User: The target is tRNA (guanine-N(7)-)-methyltransferase: MVWRQKKTFWLEIGFGAGEHLAWLAARNPDTGFIGCEPYLNGVAALLSQISADGLTNVKIFPDDARLLIARLAPASLSRIILLFPDPWPKKRHHKRRFVSSQMVMSFAKLLVDAGEFRFATDHAALARWTLWHMQAEPRMHWLAEGPNDWREQPKDWLETRYEQKTRAMGKRPIFLRYERLPRNGAKDIPLKVS
The starting minibinder is: MKKLKKIIKKLLKKDFDLNIEEGEEYKEELDELFDEEEDDDEKFLIAAIQAAIFIKTQGANADEKQKKNAKKFLKNLQEE

Computed backbone of the complex, before any changes:
């Protein structure tokens, strides 16, 4: 199946060695997958997996995802996936965190109606940072109705190597899922916030 | 943990009828508990309660689904 015939696209930001992205692509052959990863050893690992599994629905952007996100068309993605990004725990480094007001506005722009943003971390302060930035974006709806919704891995999910390391250390990952609310014309005007 | 349970009970007793100033006071109290807590799961539980307070007090433009989820979320926390 050729790339241009696909109608559904998912983006994984920082796919690492690519085991999660490759697993998803194999199970969703009608979906186009876009992976962003600036670490070339991770890109090489994913390329080997693509060749080994004969995957034809994966494209790689071997650079900072922000560069690709700036070029993508509105309402072009059904999922955006950000797993175990660098937490940058020191206050002076918080500007390095991937989730920012601008990135959250971009997620709302890029996701189709009912499209999902999925996030995972083992660092509670980063999870709070993400929660606070996401809640300031009215077009994105947090799907949690109780603690089990962030304590339990989503159903269509492969446990990553980072996730395995986190559990081996006796820690629980935190899983956040957000849904893009439907566009209603005037309500779809992007927010300009400082 | 006992301090957090008391805050949850107070919030539910008020049915989250908080003004912005009251919401900020709870947020500050919860910030202290967040900083004191060492367990990441409990730290994030505190953060989730802060988010629910924000939705109920400063989320005037939040849609009806978000407001309903925030109320349901807090009820589910008490039952644990």
């Amino acid at each position: 199946m050729v790339w241009r015939q696909k109608k559904t696209f998912w983006l994984e930001i920082g796919f690492g060695a690519g085991e999660h992205l490759a697993w998803l692509a194999a199970r969703n052959p009608d979906t186009g997958f876009i992976g962003c990863e600036p670490y070339l050893n991770g890109v090489a690992a994913l390329l080997s997996q693509i060749s080994a599994d004969g995957l034809t629905n994966v494209k790689i952007f071997p650079d900072d995802a922000r560069l690709l996100i700036a070029r993508l068309a509105p309402a072009s993605l059904s999922r955006i996936i950000l797993l175990f990004p660098d937490p940058w725990p020191k206050k002076r480094h918080h500007k390095r965190r991937f989730v920012s007001s601008q990135m959250v506005m971009s997620f709302a722009k890029l996701l189709v109606d009912a499209g999902e943003f999925r996030f995972a971390t083992d660092h509670a302060a980063l999870a709070r940072w993400t929660l606070w930035h996401m809640q300031a974006e009215p077009r994105m709806h947090w799907l949690a109705e109780g603690p089990n919704d962030w304590r339990e891995q989503p159903k269509d999910w492969l446990e990553t190597r980072y996730e395995q390391k986190t559990r081996a250390m006796g820690k629980r990952p935190i899983f956040l899922r957000y849904e893009r609310l439907p566009r209603n014309g005037a309500k779809d005007i992007p927010l300009k916030v400082s | 943990m006992k301090k957090l349970k008391k805050i949850i009970k107070k919030l539910l007793k008020k049915d989250f009828d908080l003004n912005i100033e009251e919401g900020e006071e709870y947020k500050e109290e919860l910030d202290e508990l967040f900083d004191e807590e060492e367990d990441d799961d409990e730290k994030f539980l505190i953060a989730a309660i802060q988010a629910a307070i924000f939705i109920k007090t400063q989320g005037a433009n939040a849609d009806e689904k978000q407001k309903k989820n925030a109320k349901k979320f807090l009820k589910n926390l008490q039952e644990e």

Reply: All structures and outcomes here are computed rather than measured, with each effect judged by comparing scores for predicted interfaces.

User: The first round gives the binder methionine in place of Phe44, arginine in place of Gln58 and histidine in place of Asn69. What happens?

Reply: It is superior by the score and becomes the reference, the base for further edits. Met44 keeps part of phenylalanine's hydrophobic footprint, on target Trp142, Trp150 and Ile174. His69 trades a hydrogen bond to target His141 for bonds to the backbone of Trp142 and Ala144, while Arg58 only grazes the target. No single edit can take the credit.

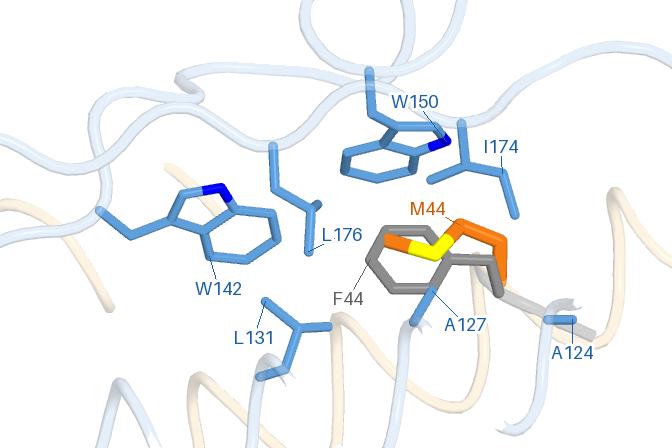
Methionine in place of Phe44 near target Trp142 and Trp150, with the old side chain gray, the new orange and the target's residues blue. Here and below, any dashes link polar atoms that lie close in one sampled model; only those that persist from model to model count as bonds in the text.

User: What about glutamate in place of Phe34, valine in place of Lys43 and methionine in place of Gln50?

Reply: That is far inferior by the score. The original residues cover target Ala124, Ala125 and Arg128, with Gln50 hydrogen-bonding to that arginine. The variant cannot be placed reliably, so its contacts are unknown.

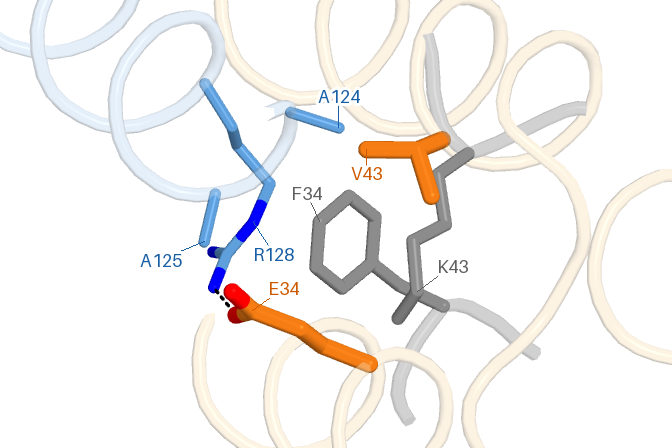
Glutamate in place of Phe34 and valine in place of Lys43, near target Ala124 and Arg128.

User: And lysine in place of Met44, glutamate in place of Ala48 and tyrosine in place of Phe73?

Reply: By the score, this is far inferior. Glu48 hydrogen-bonds to target Trp150, but binder positions 45 and 73 lose that ring, and Lys44 loses target Trp142. Burying charges in this aromatic patch probably costs more than new hydrogen bonds repay.

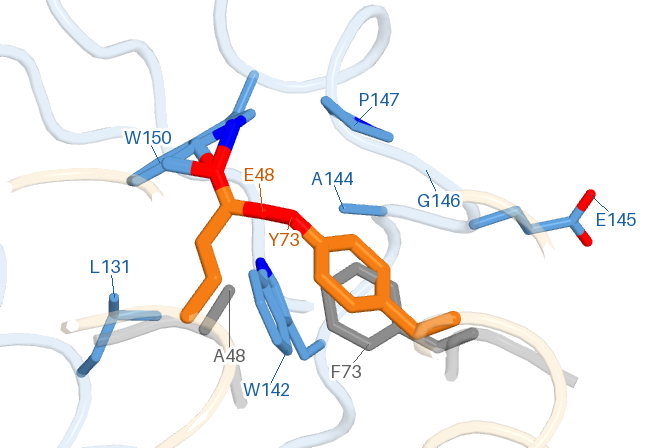
Tyrosine in place of Phe73 and glutamate in place of Ala48, near target Trp142 and Trp150.

User: How about phenylalanine in place of Met44, isoleucine in place of Ala47 and leucine in place of Phe73?

Reply: The result is far inferior to the reference. Phe44 and Ile47 reach more hydrophobic surface, but Leu73 lacks the ring's contacts with target Ala144 and Gly146, and binder Gln50 loses its bond to target Arg128. Extra bulk may disturb how the helix sits.

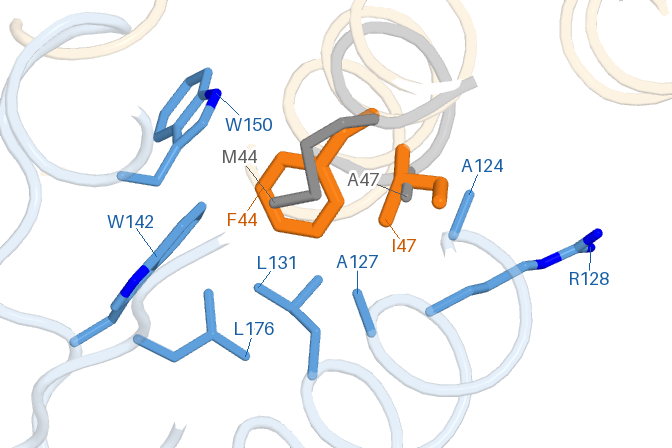
Phenylalanine in place of Met44 and isoleucine in place of Ala47, near target Leu131 and Trp150.

User: What follows from histidine in place of Asp40, lysine in place of Met44, methionine in place of Leu77 and arginine in place of Glu80?

Reply: A far inferior score. The salt bridges from the binder's acids to target Lys171 and Arg151 disappear. Lys44 also leaves the target's tryptophans and bonds to its Arg172 backbone, as might be expected of a charge avoiding a greasy site.

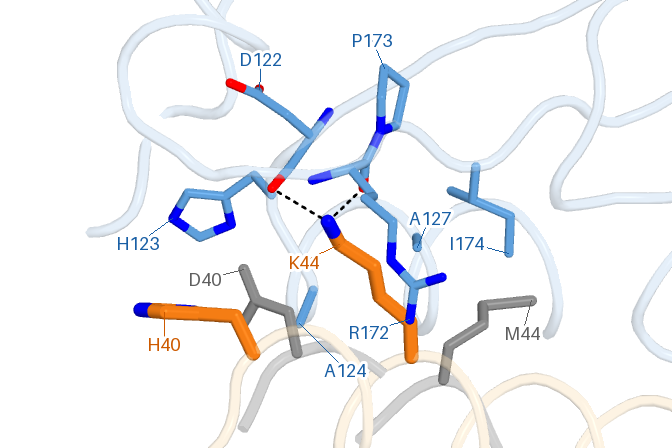
Lysine in place of Met44 and histidine in place of Asp40, near target Ala124 and Arg172.

User: Take tyrosine in place of Phe34, asparagine in place of Asp41, leucine in place of Ala47 and methionine in place of Gln50.

Reply: This round is inferior by the score. Tyr34 keeps target Arg128 but loses Ala124 and Ala125, and Met50 gives up glutamine's hydrogen bond to that arginine, thinning contact along the target helix.

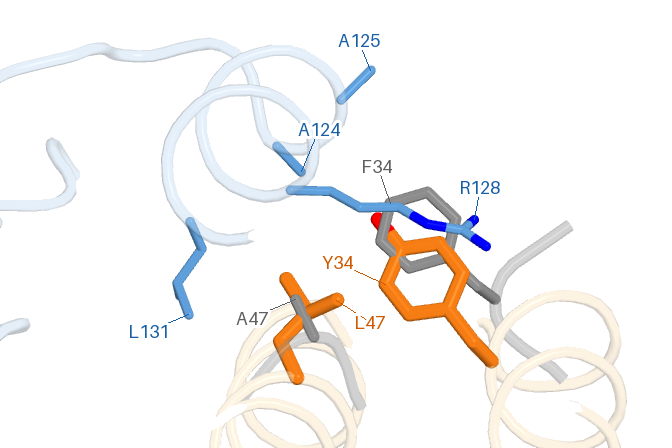
Tyrosine in place of Phe34 and leucine in place of Ala47, near target Ala125 and Arg128.

User: What of tryptophan in place of Ala47, serine in place of Gln66 and threonine in place of Lys72?

Reply: Together they are far inferior. Trp47 reaches as far as target Ile174 and Leu176, but polar links suffer. Ser66 bonds to the target backbone at Glu145 instead of Pro138 and Met140, and Thr72 loses lysine's salt bridge to that glutamate.

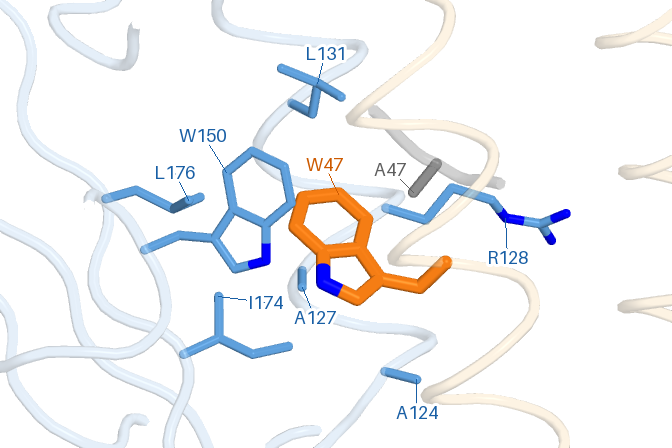
Tryptophan in place of Ala47, near target Arg128, Leu131 and Ile174.

User: And leucine in place of Phe54, leucine in place of Ile55, arginine in place of Asn61 and proline in place of Lys72?

Reply: The score rates this far inferior. Leu54 exchanges target Ala136 for Trp132, while Leu55 and Arg61 make little or no contact. Pro72 removes the salt bridge to target Glu145 and may distort its own helix, where binder His69 loses a bond to the target backbone.

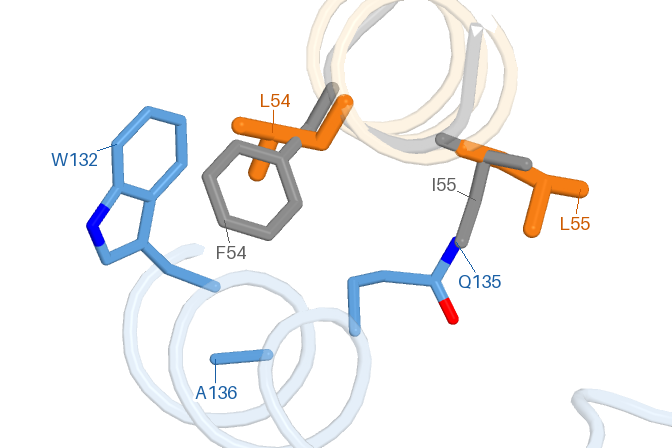
Leucine in place of both Phe54 and Ile55, near target Trp132 and Gln135.

User: How do methionine in place of Asp31, lysine in place of Ile55 and aspartate in place of Arg58 fare?

Reply: They are inferior by the score. Uncharged Met31 cannot keep the salt bridge to target Arg128. Neither Lys55 nor Asp58 settles against the target, and binder Phe54 lifts off target Gln135 and Ala136.

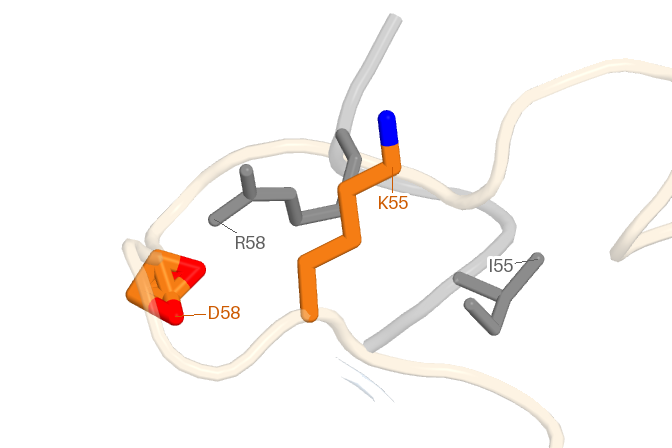
Aspartate in place of Arg58 and lysine in place of Ile55, with the old binder overlaid on the new pose.

User: Consider glutamate in place of Asp41, tryptophan in place of Phe54, lysine in place of Arg58 and methionine in place of Glu80.

Reply: Against the reference, it is inferior. The salt bridge to target Arg151 passes from binder position 80 to Glu41. Trp54 leaves target Gln135 and Ala136 for Leu131 and Trp132, and Lys58 stays marginal. These exchanges don't clearly explain the decline.

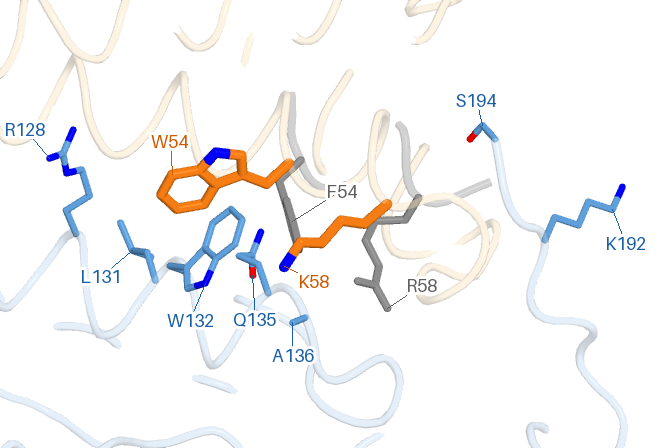
Tryptophan in place of Phe54 and lysine in place of Arg58, near target Trp132 and Ala136.

User: What about glutamate in place of Asp40, arginine in place of Phe54, leucine in place of Ile55 and lysine in place of Asn61?

Reply: This is superior by the score, and all four edits enter the reference. Arg54 keeps the ring's contacts with target Gln135 and Ala136, lies against Trp132 and hydrogen-bonds to its backbone. Glu40 exchanges a salt bridge with target Lys171 for a bond to the Ala124 backbone. Leu55 and Lys61 make little or no contact, so the new backbone bonds are plausible contributors, though neither is isolated.

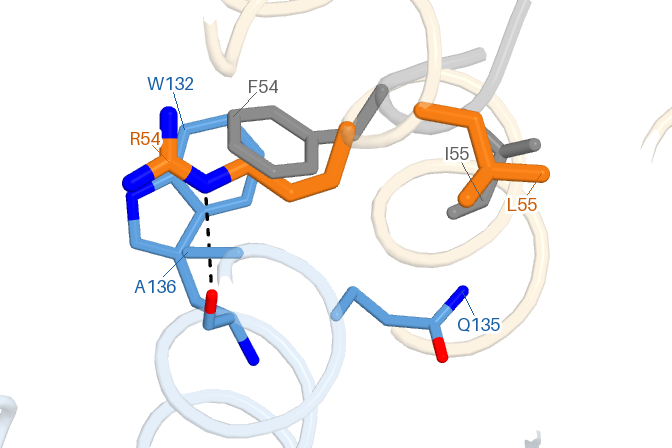
Arginine in place of Phe54 and leucine in place of Ile55, near target Trp132 and Gln135.

User: And tryptophan in place of Lys27, serine in place of Met44 and methionine in place of Ala48?

Reply: The score is about level, so the reference stays. Trp27 rests on target Trp132 as lysine does. Ser44 sheds packing but hydrogen-bonds to target Trp150, while Met48 reaches target Leu131 and Leu176, perhaps compensating for its smaller neighbor.

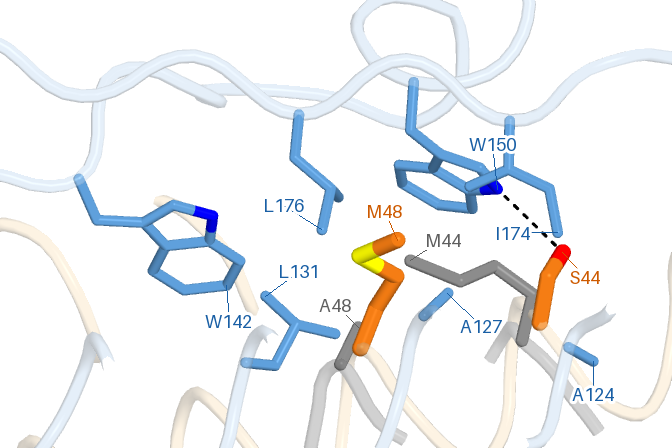
Serine in place of Met44 and methionine in place of Ala48, near target Trp150 and Leu176.

User: What comes of lysine in place of Leu45, leucine in place of both Ala51 and Ala52, and isoleucine in place of Leu77?

Reply: An inferior design by the score. Lys45 brings a positive charge close to target Arg151, and binder positions 44, 48 and 51 all lose target Trp142, possibly because the leucines prop the helix away. Ile77 retains target Pro147.

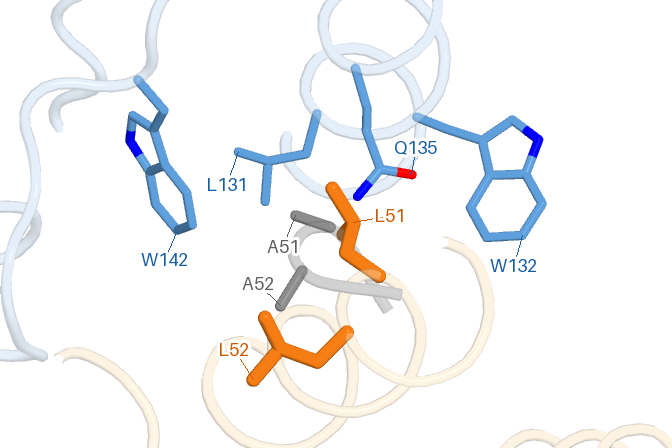
Leucine in place of both Ala51 and Ala52, near target Gln135 and Trp142.

User: How about methionine in place of Arg54, isoleucine in place of Arg58 and phenylalanine in place of Ala60?

Reply: That proves far inferior. Met54 and Phe60 preserve the packing at their positions, but Ile58 disengages. In the reference, both arginines hydrogen-bond to the target backbone, at Trp132 and Gln135. Nonpolar side chains cannot, which likely matters.

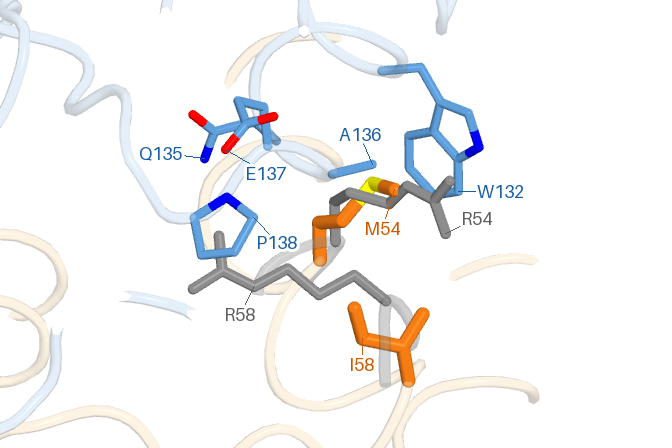
Methionine in place of Arg54 and isoleucine in place of Arg58, near target Trp132 and Gln135.

User: Take tryptophan in place of Glu40, lysine in place of Gln50, serine in place of Ala51 and isoleucine in place of Ala60.

Reply: By the score, the round is far inferior. Trp40 finds target Arg172 and Ile174 but forfeits the Ala124 backbone bond. Lys50 sits near target Arg128, where repulsion is likely. Ser51 loses target Trp142, and Ile60 only brushes target Pro138.

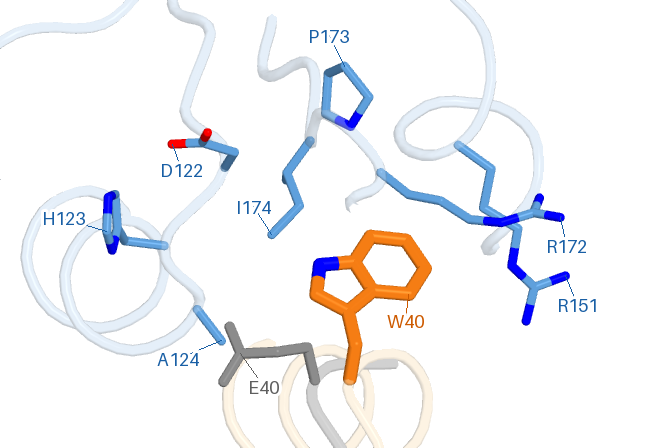
Tryptophan in place of Glu40, near target Ala124, Arg172 and Ile174.

User: And valine in place of Arg54, histidine in place of Arg58 and asparagine in place of His69?

Reply: The combination scores as inferior. Val54 touches only target Gln135, and His58 and Asn69 have no lasting partners. All three positions lose their bonds to the target backbone, perhaps for lack of reach.

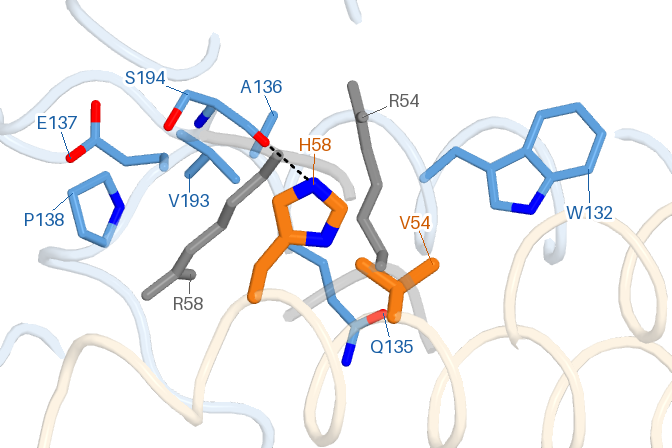
Valine in place of Arg54 and histidine in place of Arg58, near target Gln135 and Ala136.

User: What of tyrosine in place of Lys27, lysine in place of Phe34, isoleucine in place of Leu45 and proline in place of Arg58?

Reply: It is far inferior by the score. The binder shifts, and all four positions lose their target partners, including Trp132, Arg128, Trp150 and Gln135. Proline may disrupt the helix and Lys34 may repel target Arg128, but the shift obscures individual effects.

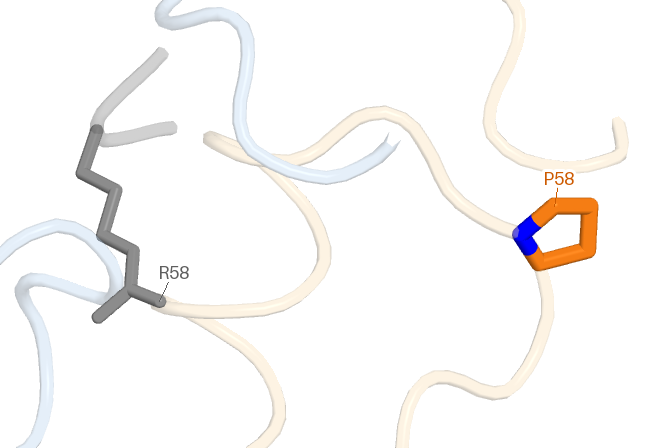
Proline in place of Arg58, with the old binder overlaid on the new pose.

User: How do glutamine in place of Asp41, aspartate in place of Gln50, leucine in place of Arg54 and valine in place of Phe73 fare?

Reply: They come out inferior. Gln41 replaces a salt bridge to target Arg172 with hydrogen bonds, and Asp50 pairs with target Arg128. However, binder positions 54 and 58 lose their bonds to the target backbone, and small Val73 no longer reaches target Trp142 or Trp150.

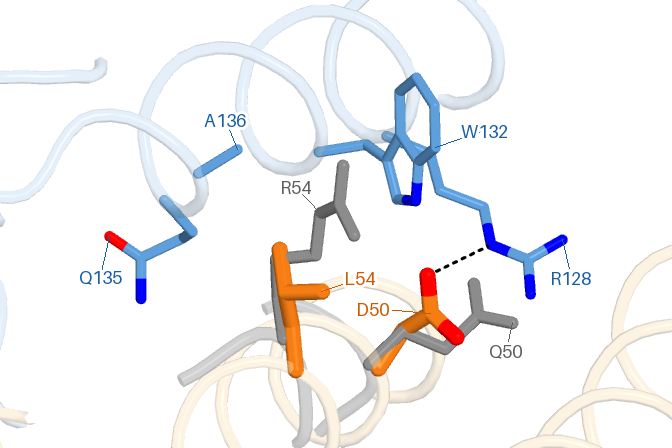
Leucine in place of Arg54 and aspartate in place of Gln50, near target Arg128 and Trp132.

User: Which design is best overall?

Reply: The reference from round eleven, far superior to the start by the score: MKKLKKIIKKLLKKDFDLNIEEGEEYKEELDELFDEEEDEDEKMLIAAIQAAIRLKTRGAKADEKQKKHAKKFLKNLQEE

It carries Glu40, Met44, Arg54, Leu55, Arg58, Lys61 and His69, and its interface is predicted with confidence.

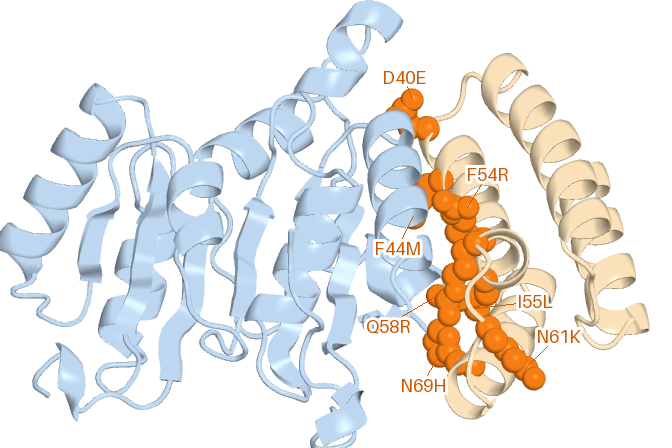
The whole final complex, with the target pale blue, the binder pale orange and side chains that differ from the start as orange spheres.

User: What does this target want from a binder?

Reply: Since the edits come in groups, each preference is an inference. The predictions favor nonpolar cover for target Trp142 and Trp150, supplied by binder Met44, Leu45, Ala48 and aromatic Phe73, with small residues at 47 and 51. A smaller 44 alongside a larger 48 appears tolerated.

Around that core, they favor side chains that hydrogen-bond to the target backbone: binder Glu40, Arg54, Arg58 and His69. Binder Phe34 and Asp31 offer a ring and an acid to target Arg128, while binder Asp41, Lys72 and Glu80 complement the charges of target Arg172, Glu145 and Arg151.

They disfavor charges at binder positions 44 and 48, positive residues facing target Arg128 or Arg151, prolines in the contacting helices, and short or nonpolar replacements for the binder's two arginines.